# A Nanobody on a Rieske Iron-Sulfur Protein: A Case Study in Side-Chain Recognition

The target was the Rieske iron-sulfur subunit of an actinobacterial cytochrome bc1 complex, a protein that carries electrons by way of an iron-sulfur cluster. The binder was a nanobody of 118 residues. Every structure and outcome described here was computed by a structure prediction model; no assay was run.

Target sequence: MSAVGGAGGGRTAVADVDASAPVGTVVPAELDGLPVTVVRHEGGWVVVDDECTHAACPFGADGEVFDGHVLACNCHGSEFDLRTGEVLLGPAERALTVRALAVVEGRLVVAGDGPADRP

Starting design: QVQLVESGGGLVQPGGSLRLSCAASGFTLSNYVVNWYRQVPGQGLEWVTSIDVDGDAEYADSVKGRFTVSRDNPKSTVSLQMNSLKPEDTGVYYCMAFLKRQLQPKHWGQGTQVTVSS

Modelled complex:
Amino acid sequence: MSAVGGAGGGRTAVADVDASAPVGTVVPAELDGLPVTVVRHEGGWVVVDDECTHAACPFGADGEVFDGHVLACNCHGSEFDLRTGEVLLGPAERALTVRALAVVEGRLVVAGDGPADRP
Amino acid sequence: QVQLVESGGGLVQPGGSLRLSCAASGFTLSNYVVNWYRQVPGQGLEWVTSIDVDGDAEYADSVKGRFTVSRDNPKSTVSLQMNSLKPEDTGVYYCMAFLKRQLQPKHWGQGTQVTVSS
């Protein structure tokens, strides 16, 4: 495996999913040994940390997607824009870190700008 | 009809108190998380407090120690006791209720005005 480094990520597989899964698909996964949540929104696939920034409620278990791009936490009702990570409705105050995923040979991988990922 | 209605707003001097109520009709609040938000002039919607189905509450730092939220499930109401009010607490207060484990049906009230002015 090429050592791209933790920050580069274009070769790091996150999950095996059906690339044709519909908008609103929310899948628990693991990235670098940490729980994450993979989400299909209208703009594509992304990965976020599994925990809501307010109270650490897991998105993989309790997250829902609305309006094609809004990720809602069903613990306290916080909402986030999956395109940017921006908080749309509190109690959360901190944005999610959102990382785009690409489909490569039936796997979701973190998109990167490494030597293997040419546009 | 399913409705959520806020009441209890008004004009109060700094240091005063108000008690807001959030009442459900057409449904019961016993399985709902209830949040309070306020819209402060010139700013967006600010989260104030949440109360979970078991009565556990959380508060924004700006109101902690001054506001207390409670629920009365037999009456399908949630109350917000606001003490030691400050001019920066002025705004329209909304309650919002949502039910876990279903599509997120958010019920919003129409708001009640709180004005803190000397």

Residues are numbered sequentially along each chain, not by an antibody scheme.

In its modelled pose, the starting nanobody covered target strands and the loops around H54, C75–H76 and L89–P91. In CDR1, the side chain of N35 hydrogen-bonded to the backbone of H76. In CDR2, E58 hydrogen-bonded to H54. In CDR3, F98 lay against C75, H76 and G77, Q104 rested on F66, and K106 formed a salt bridge with E79. Framework residues closed the other side: Y37 on L89 and G90, W47 on G90 and P91, and W108 on L89. This was the first working design, the reference against which a mutant was judged.

1. K100V + L103R, two swaps in CDR3, is predicted to be beneficial, and both were carried forward. Position 100 made only marginal contact with N74 and C75 before and after. At 103, leucine had grazed E64; arginine lay along it and hydrogen-bonded to the backbone of G63. Nearby, the binder's R101 gained a salt bridge with D62. A likely reason is that positive charge suits this acidic edge of the target, though the two swaps were not separated.

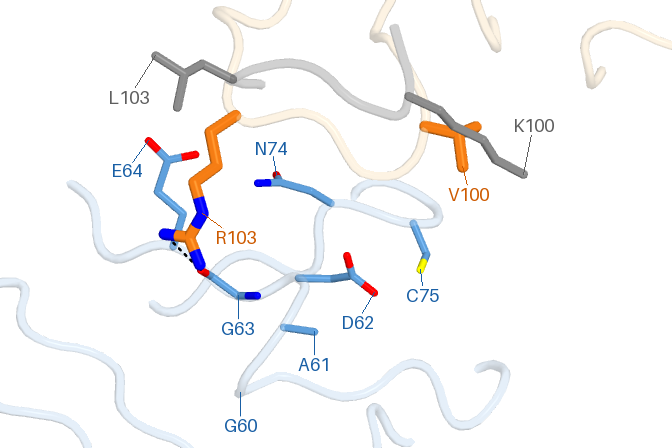
K100V + L103R, with the old side chains in gray, the new ones in orange and target residues including D62, G63, E64 and N74 in blue. Each close-up shows one of several predicted models, with close polar atoms joined by dashes; some don't hold up in repeat predictions, and the text doesn't count them.

2. N35T + R103N, in CDR1 and CDR3, is predicted to be neutral, so the working design stayed as it was. T35 lost the hydrogen bond to H76 and made only slight contact. N103 gave up its side-chain bond to G63, but its backbone now bonded to E64 and N74, and it also packed against A72. The new contacts may have offset the lost ones.

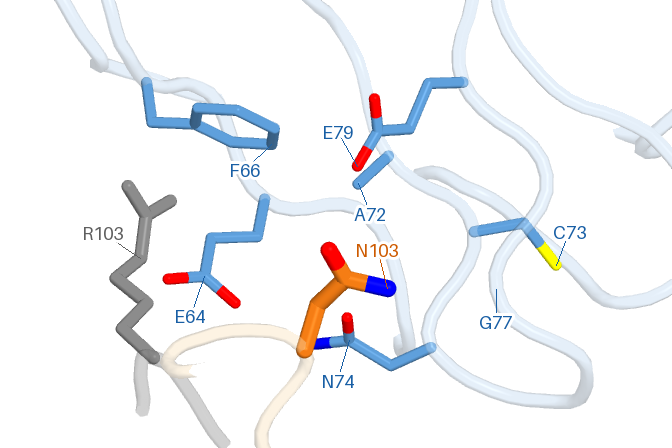
The R103N swap of this mutant, near target residues E64, A72 and N74.

3. L99M, in CDR3, is predicted to be neutral and was not kept. Leucine had brushed N74, and methionine did the same. Both are nonpolar and similar in size, which fits the lack of change at a position that contributes little contact.

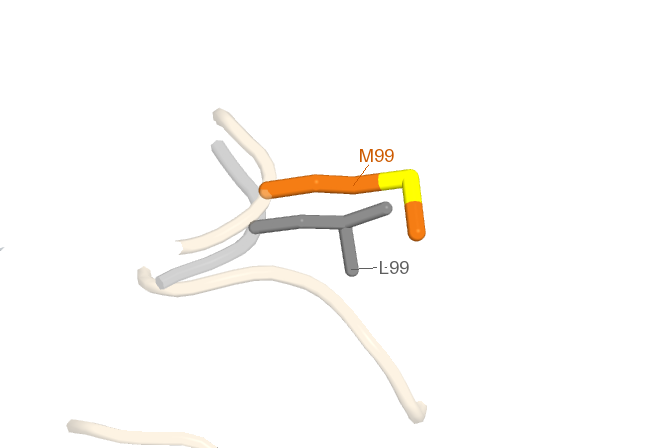
The L99M swap, with no target residue close enough to be drawn.

4. E58R, in CDR2, is expected to be a weaker binder, and the working design was retained. E58 had hydrogen-bonded to the target's H54 and packed against it; R58 made only fleeting contact. The swap reverses the charge, and the loss of the H54 bond is the probable cost. R101 of the binder also lost its packing on C75.

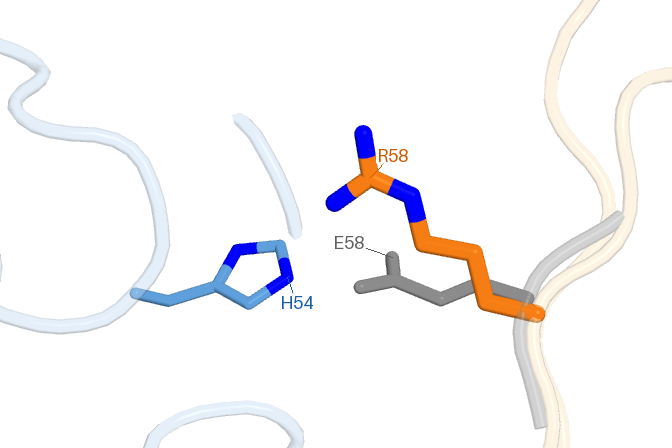
The E58R swap beside target residue H54.

5. N35D + R103N is predicted to be strongly deleterious, and neither swap was kept. The model did not settle on a reliable position for either new residue, so contacts cannot explain the result. R103N had also accompanied N35T in the second mutant, which came out level. Set beside that pair, the large loss points to aspartate at 35, where its negative charge may be poorly suited.

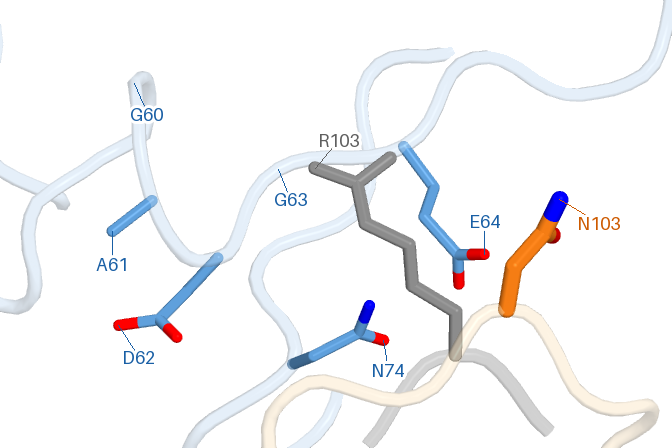
The R103N swap of this mutant, near target residues D62, G63, E64 and N74.

6. V100I + R103M, both in CDR3, comes out level with the working design in the prediction, and the latter was left unchanged. I100 kept the marginal contacts of V100 with N74 and C75. M103 lost arginine's side-chain bond to G63, but its backbone bonded to E64 and its side chain reached A72, N74 and G77. Nonpolar contact may have made up for the lost polar one.

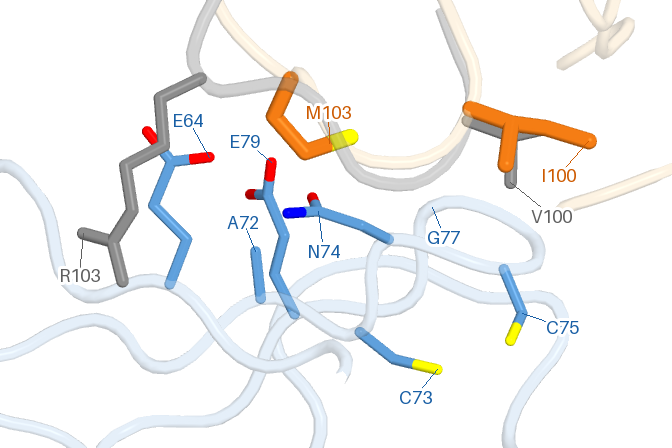
V100I + R103M, near target residues E64, A72, N74 and C75.

7. R103N + K106Y, again in CDR3, is predicted to weaken binding, so the working design stood. N103 still packed on E64 but lost the bond to G63. K106 had packed on G77 and paired with the acidic E79; Y106 only skimmed A72, N74, G77 and E79. Tyrosine is uncharged and cannot replace that salt bridge, which probably contributed, although two positions changed at once.

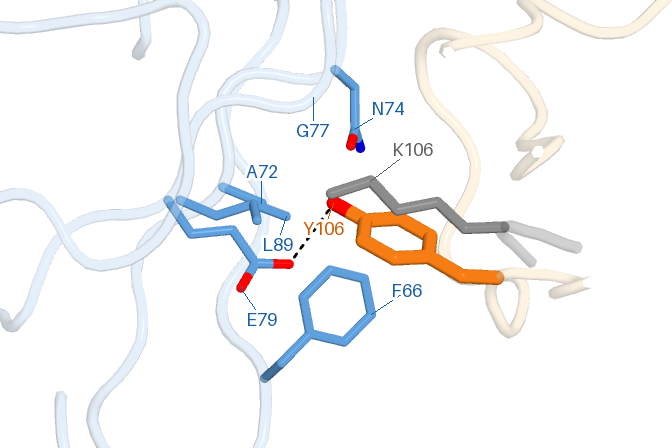
The K106Y swap of this mutant, near target residues F66, N74, G77 and E79.

8. F98H + R103I, a further CDR3 pair, comes out behind in the prediction and was set aside. F98 had packed on C75, H76 and G77, while R103 had held G63 and E64. The model placed neither replacement with confidence, so the contacts do not show which swap did the harm, or how.

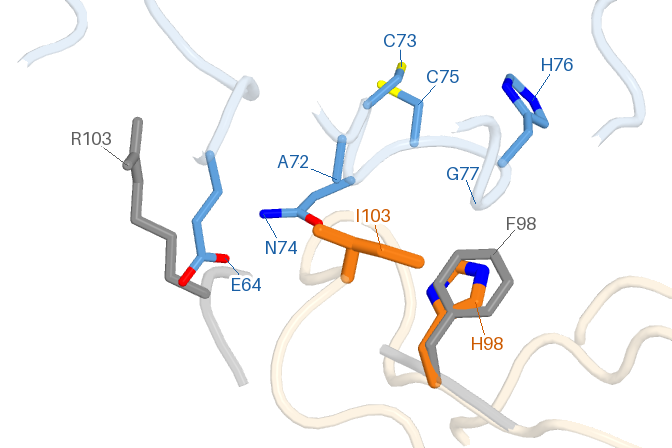
F98H + R103I, near target residues E64, C75, H76 and G77.

9. L99K is predicted to be neutral, and the working design did not change. K99 had no lasting contact with the target, where L99 had only touched N74. R101 lost its packing on C75 and K106 its packing on G77, yet the prediction did not shift. Position 99 seems to tolerate a charged residue as readily as a nonpolar one.

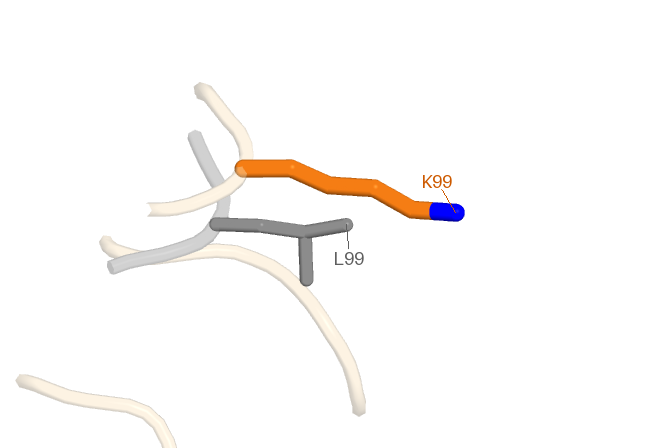
The L99K swap, with no target residue close enough to be drawn.

10. N35Q + F98H, in CDR1 and CDR3, is predicted to impair binding, and neither swap was adopted. Q35 kept the side-chain bond to the backbone of H76 and added packing on P91. H98 also bonded to that backbone, but packed only on H76, losing C75 and G77. The reduced nonpolar contact at 98 is a plausible cause, though the pair leaves this unproven.

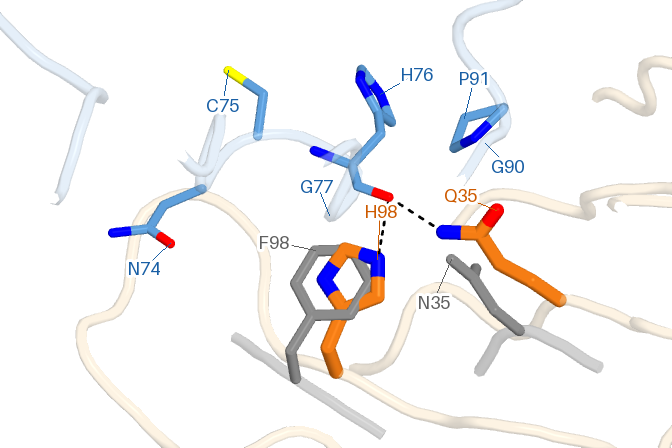
N35Q + F98H, near target residues C75, H76, G77 and P91.

11. K106R, a single CDR3 swap, is predicted to strengthen binding, and it joined the working design. Lysine had packed on G77 and paired with E79. Arginine kept both and added packing on F66 and E79, a hydrogen bond to N74, and side-chain bonds to the backbone of C73 and G77. Both residues are positive, but arginine can form more hydrogen bonds at once, which probably accounts for the gain.

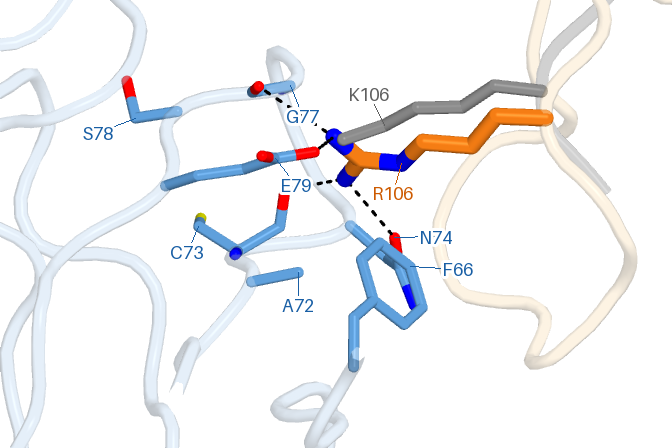
The K106R swap, near target residues F66, C73, N74, G77 and E79.

12. V33L + Q104T, in CDR1 and CDR3, is expected to be a stronger binder, and both swaps were carried forward. V33 had no lasting contact, whereas L33 packed on H76. Q104 had merely touched E64, and T104 lost even that. E58 regained packing on H54, and V100 now packed on C75. Leucine's larger nonpolar side chain is the likelier source of the gain, but the swaps were not tested apart.

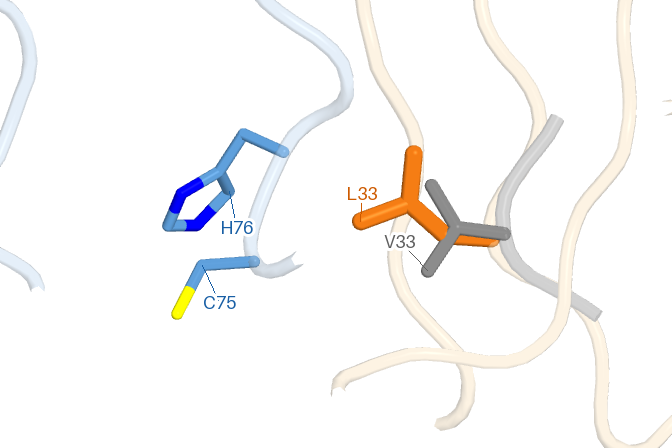
The V33L swap of this mutant, near target residues C75 and H76.

13. N35F, in CDR1, is predicted to weaken binding greatly, so the working design was kept. F35 packed on H76 and P91, but its side chain cannot make asparagine's hydrogen bond to the H76 backbone. Elsewhere, Q102 lost its backbone bond to N74, and R106 lost its packing on F66 and its bond to C73. The bulky ring may have disturbed the CDR3 contacts.

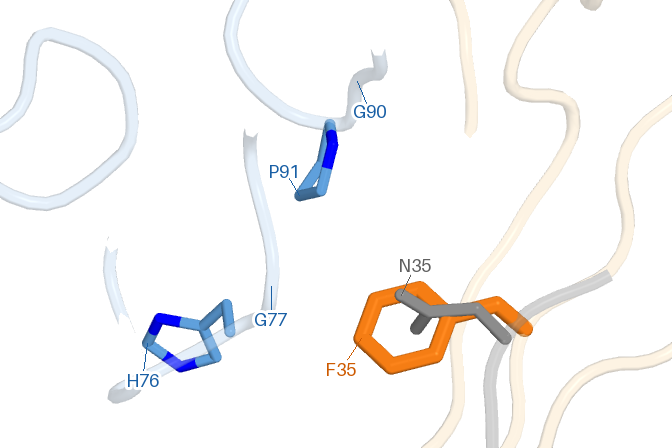
The N35F swap, near target residues H76, G77, G90 and P91.

14. V100L, in CDR3, comes out behind in the prediction and was not retained. Leucine packed on C75 just as valine had, but L33 lost its packing on H76. The extra bulk at 100 may fit less well beside its neighbors.

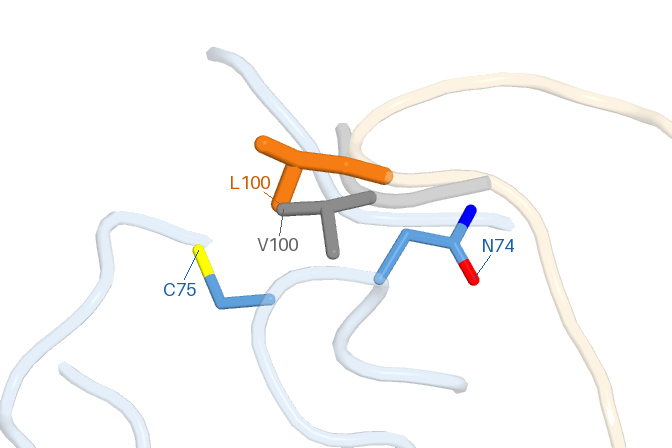
The V100L swap, near target residues N74 and C75.

15. Q102N, also in CDR3, is predicted to be deleterious, and Q102 stayed. The backbone of residue 102 bonded to N74 both before and after the swap. The recorded contacts therefore do not explain the loss.

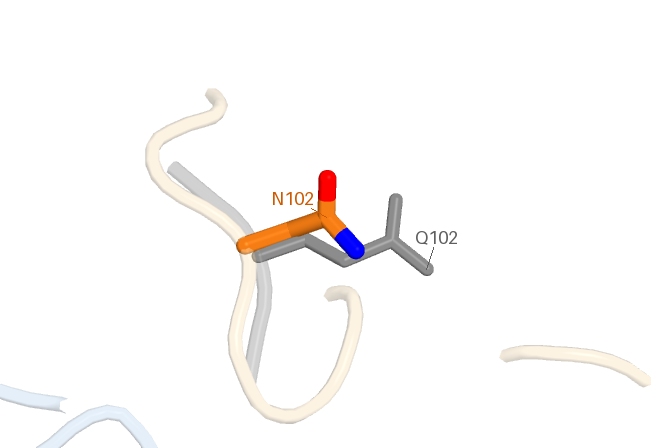
The Q102N swap, with no target residue close enough to be drawn.

16. V100K + R106S is expected to be a far weaker binder, and the working design remained in place. K100 lost valine's packing on C75. S106 had no lasting contact, so the whole network from R106 to F66, C73, N74, G77 and E79 vanished. R103 gained backbone bonds to E64 and N74, but L33, E58 and R101 each lost packing. Serine is small and uncharged, which probably explains much of the loss; the share due to V100K is unknown.

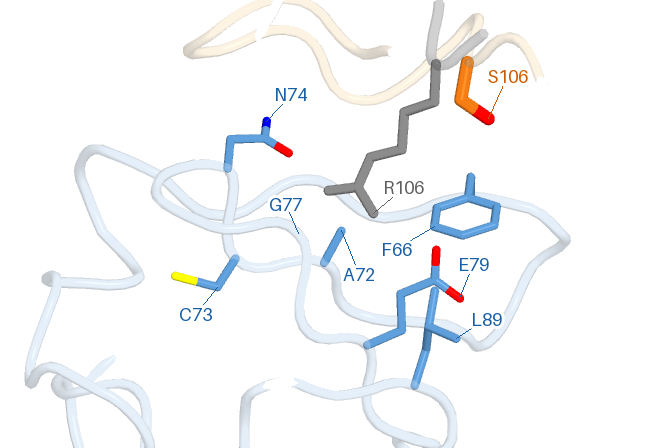
The R106S swap of this mutant, near target residues F66, C73, N74, G77 and E79.

17. R101F + R106K is predicted to be strongly deleterious, and neither swap was taken up. F101 kept its packing on D62 and C75 and its backbone bond to N74, but lost the salt bridge with D62. K106 kept the salt bridge with E79 while losing arginine's hydrogen bonds. Phenylalanine has no charge to offer D62, a likely part of the cost, though the two effects cannot be divided.

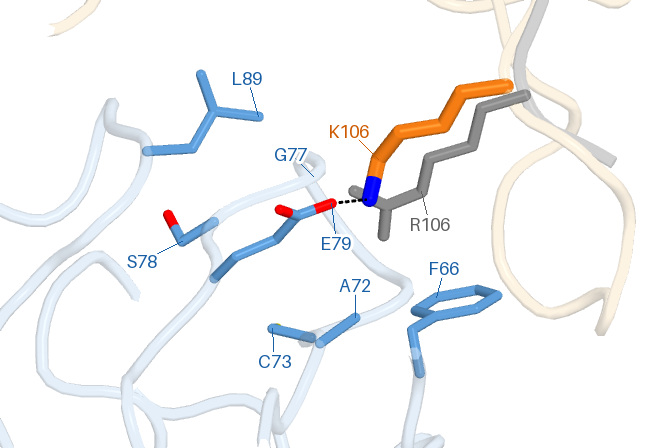
The R106K swap of this mutant, near target residues F66, C73, G77 and E79.

18. F98L + R106I is predicted to impair binding severely, and the working design was unchanged. L98 packed only on H76, where F98 had also covered N74, C75 and G77. I106 made no lasting contact. R103 shifted to form a salt bridge with E79 and pack on F66, evidently not enough to compensate. Isoleucine can neither pair with E79 nor hydrogen-bond through its side chain, a probable factor, but the swaps came together.

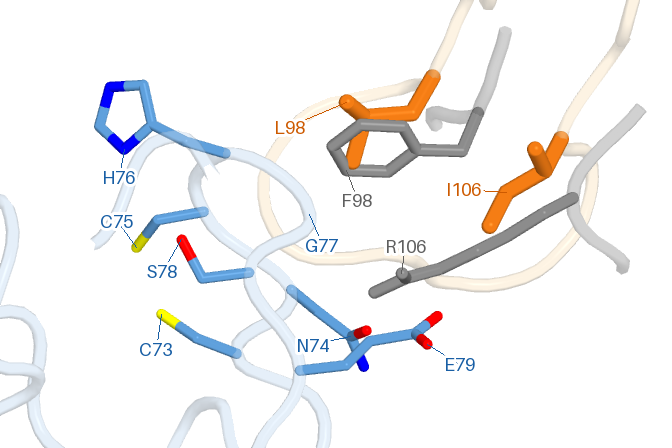
F98L + R106I, near target residues N74, H76, G77 and E79.

The best design overall was therefore the one reached with the twelfth mutant. It carries V33L, K100V, L103R, Q104T and K106R, and is predicted to bind far better than the starting design.

Final design: QVQLVESGGGLVQPGGSLRLSCAASGFTLSNYLVNWYRQVPGQGLEWVTSIDVDGDAEYADSVKGRFTVSRDNPKSTVSLQMNSLKPEDTGVYYCMAFLVRQRTPRHWGQGTQVTVSS

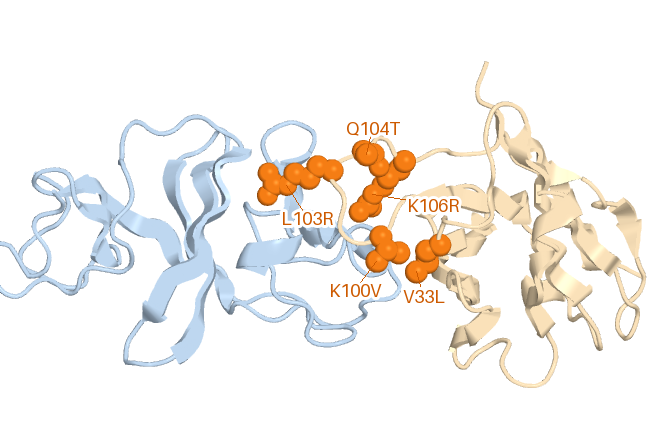
The whole final complex, with the target in pale blue, the binder in pale orange and the side chains that differ from the start as orange spheres.

**What this target wants from a binder**

The predictions favor positive side chains in CDR3 facing the target's acidic residues. The clearest case is 106: arginine beat lysine when tested alone, by reaching E79, N74 and the backbone of C73 and G77 together. Every mutant that replaced it with a smaller or uncharged residue fared worse, though always alongside another swap. R101 pairs with D62 and is best kept, with the same caution. Arginine at 103 arrived in a favorable pair, yet asparagine and methionine there each appeared in a neutral pair, so it looks helpful but not essential.

Around H76, the predictions favor a modest polar residue at 35. Asparagine served well and threonine was tolerated in a pair, while phenylalanine was costly and aspartate appeared so. At 98, a broad aromatic surface seems best: histidine and leucine appeared only in losing pairs. Leucine at 33 is a reasonable nonpolar partner for H76, though it was never tested alone. At 58, glutamate should stay to bond with H54, and arginine should be avoided.

Position 100 favors a compact nonpolar residue: valine did better than leucine, and isoleucine was neutral in a pair. Q102 is best left alone, for reasons the contacts do not reveal. Position 99 is permissive and offers room for changes made for other purposes.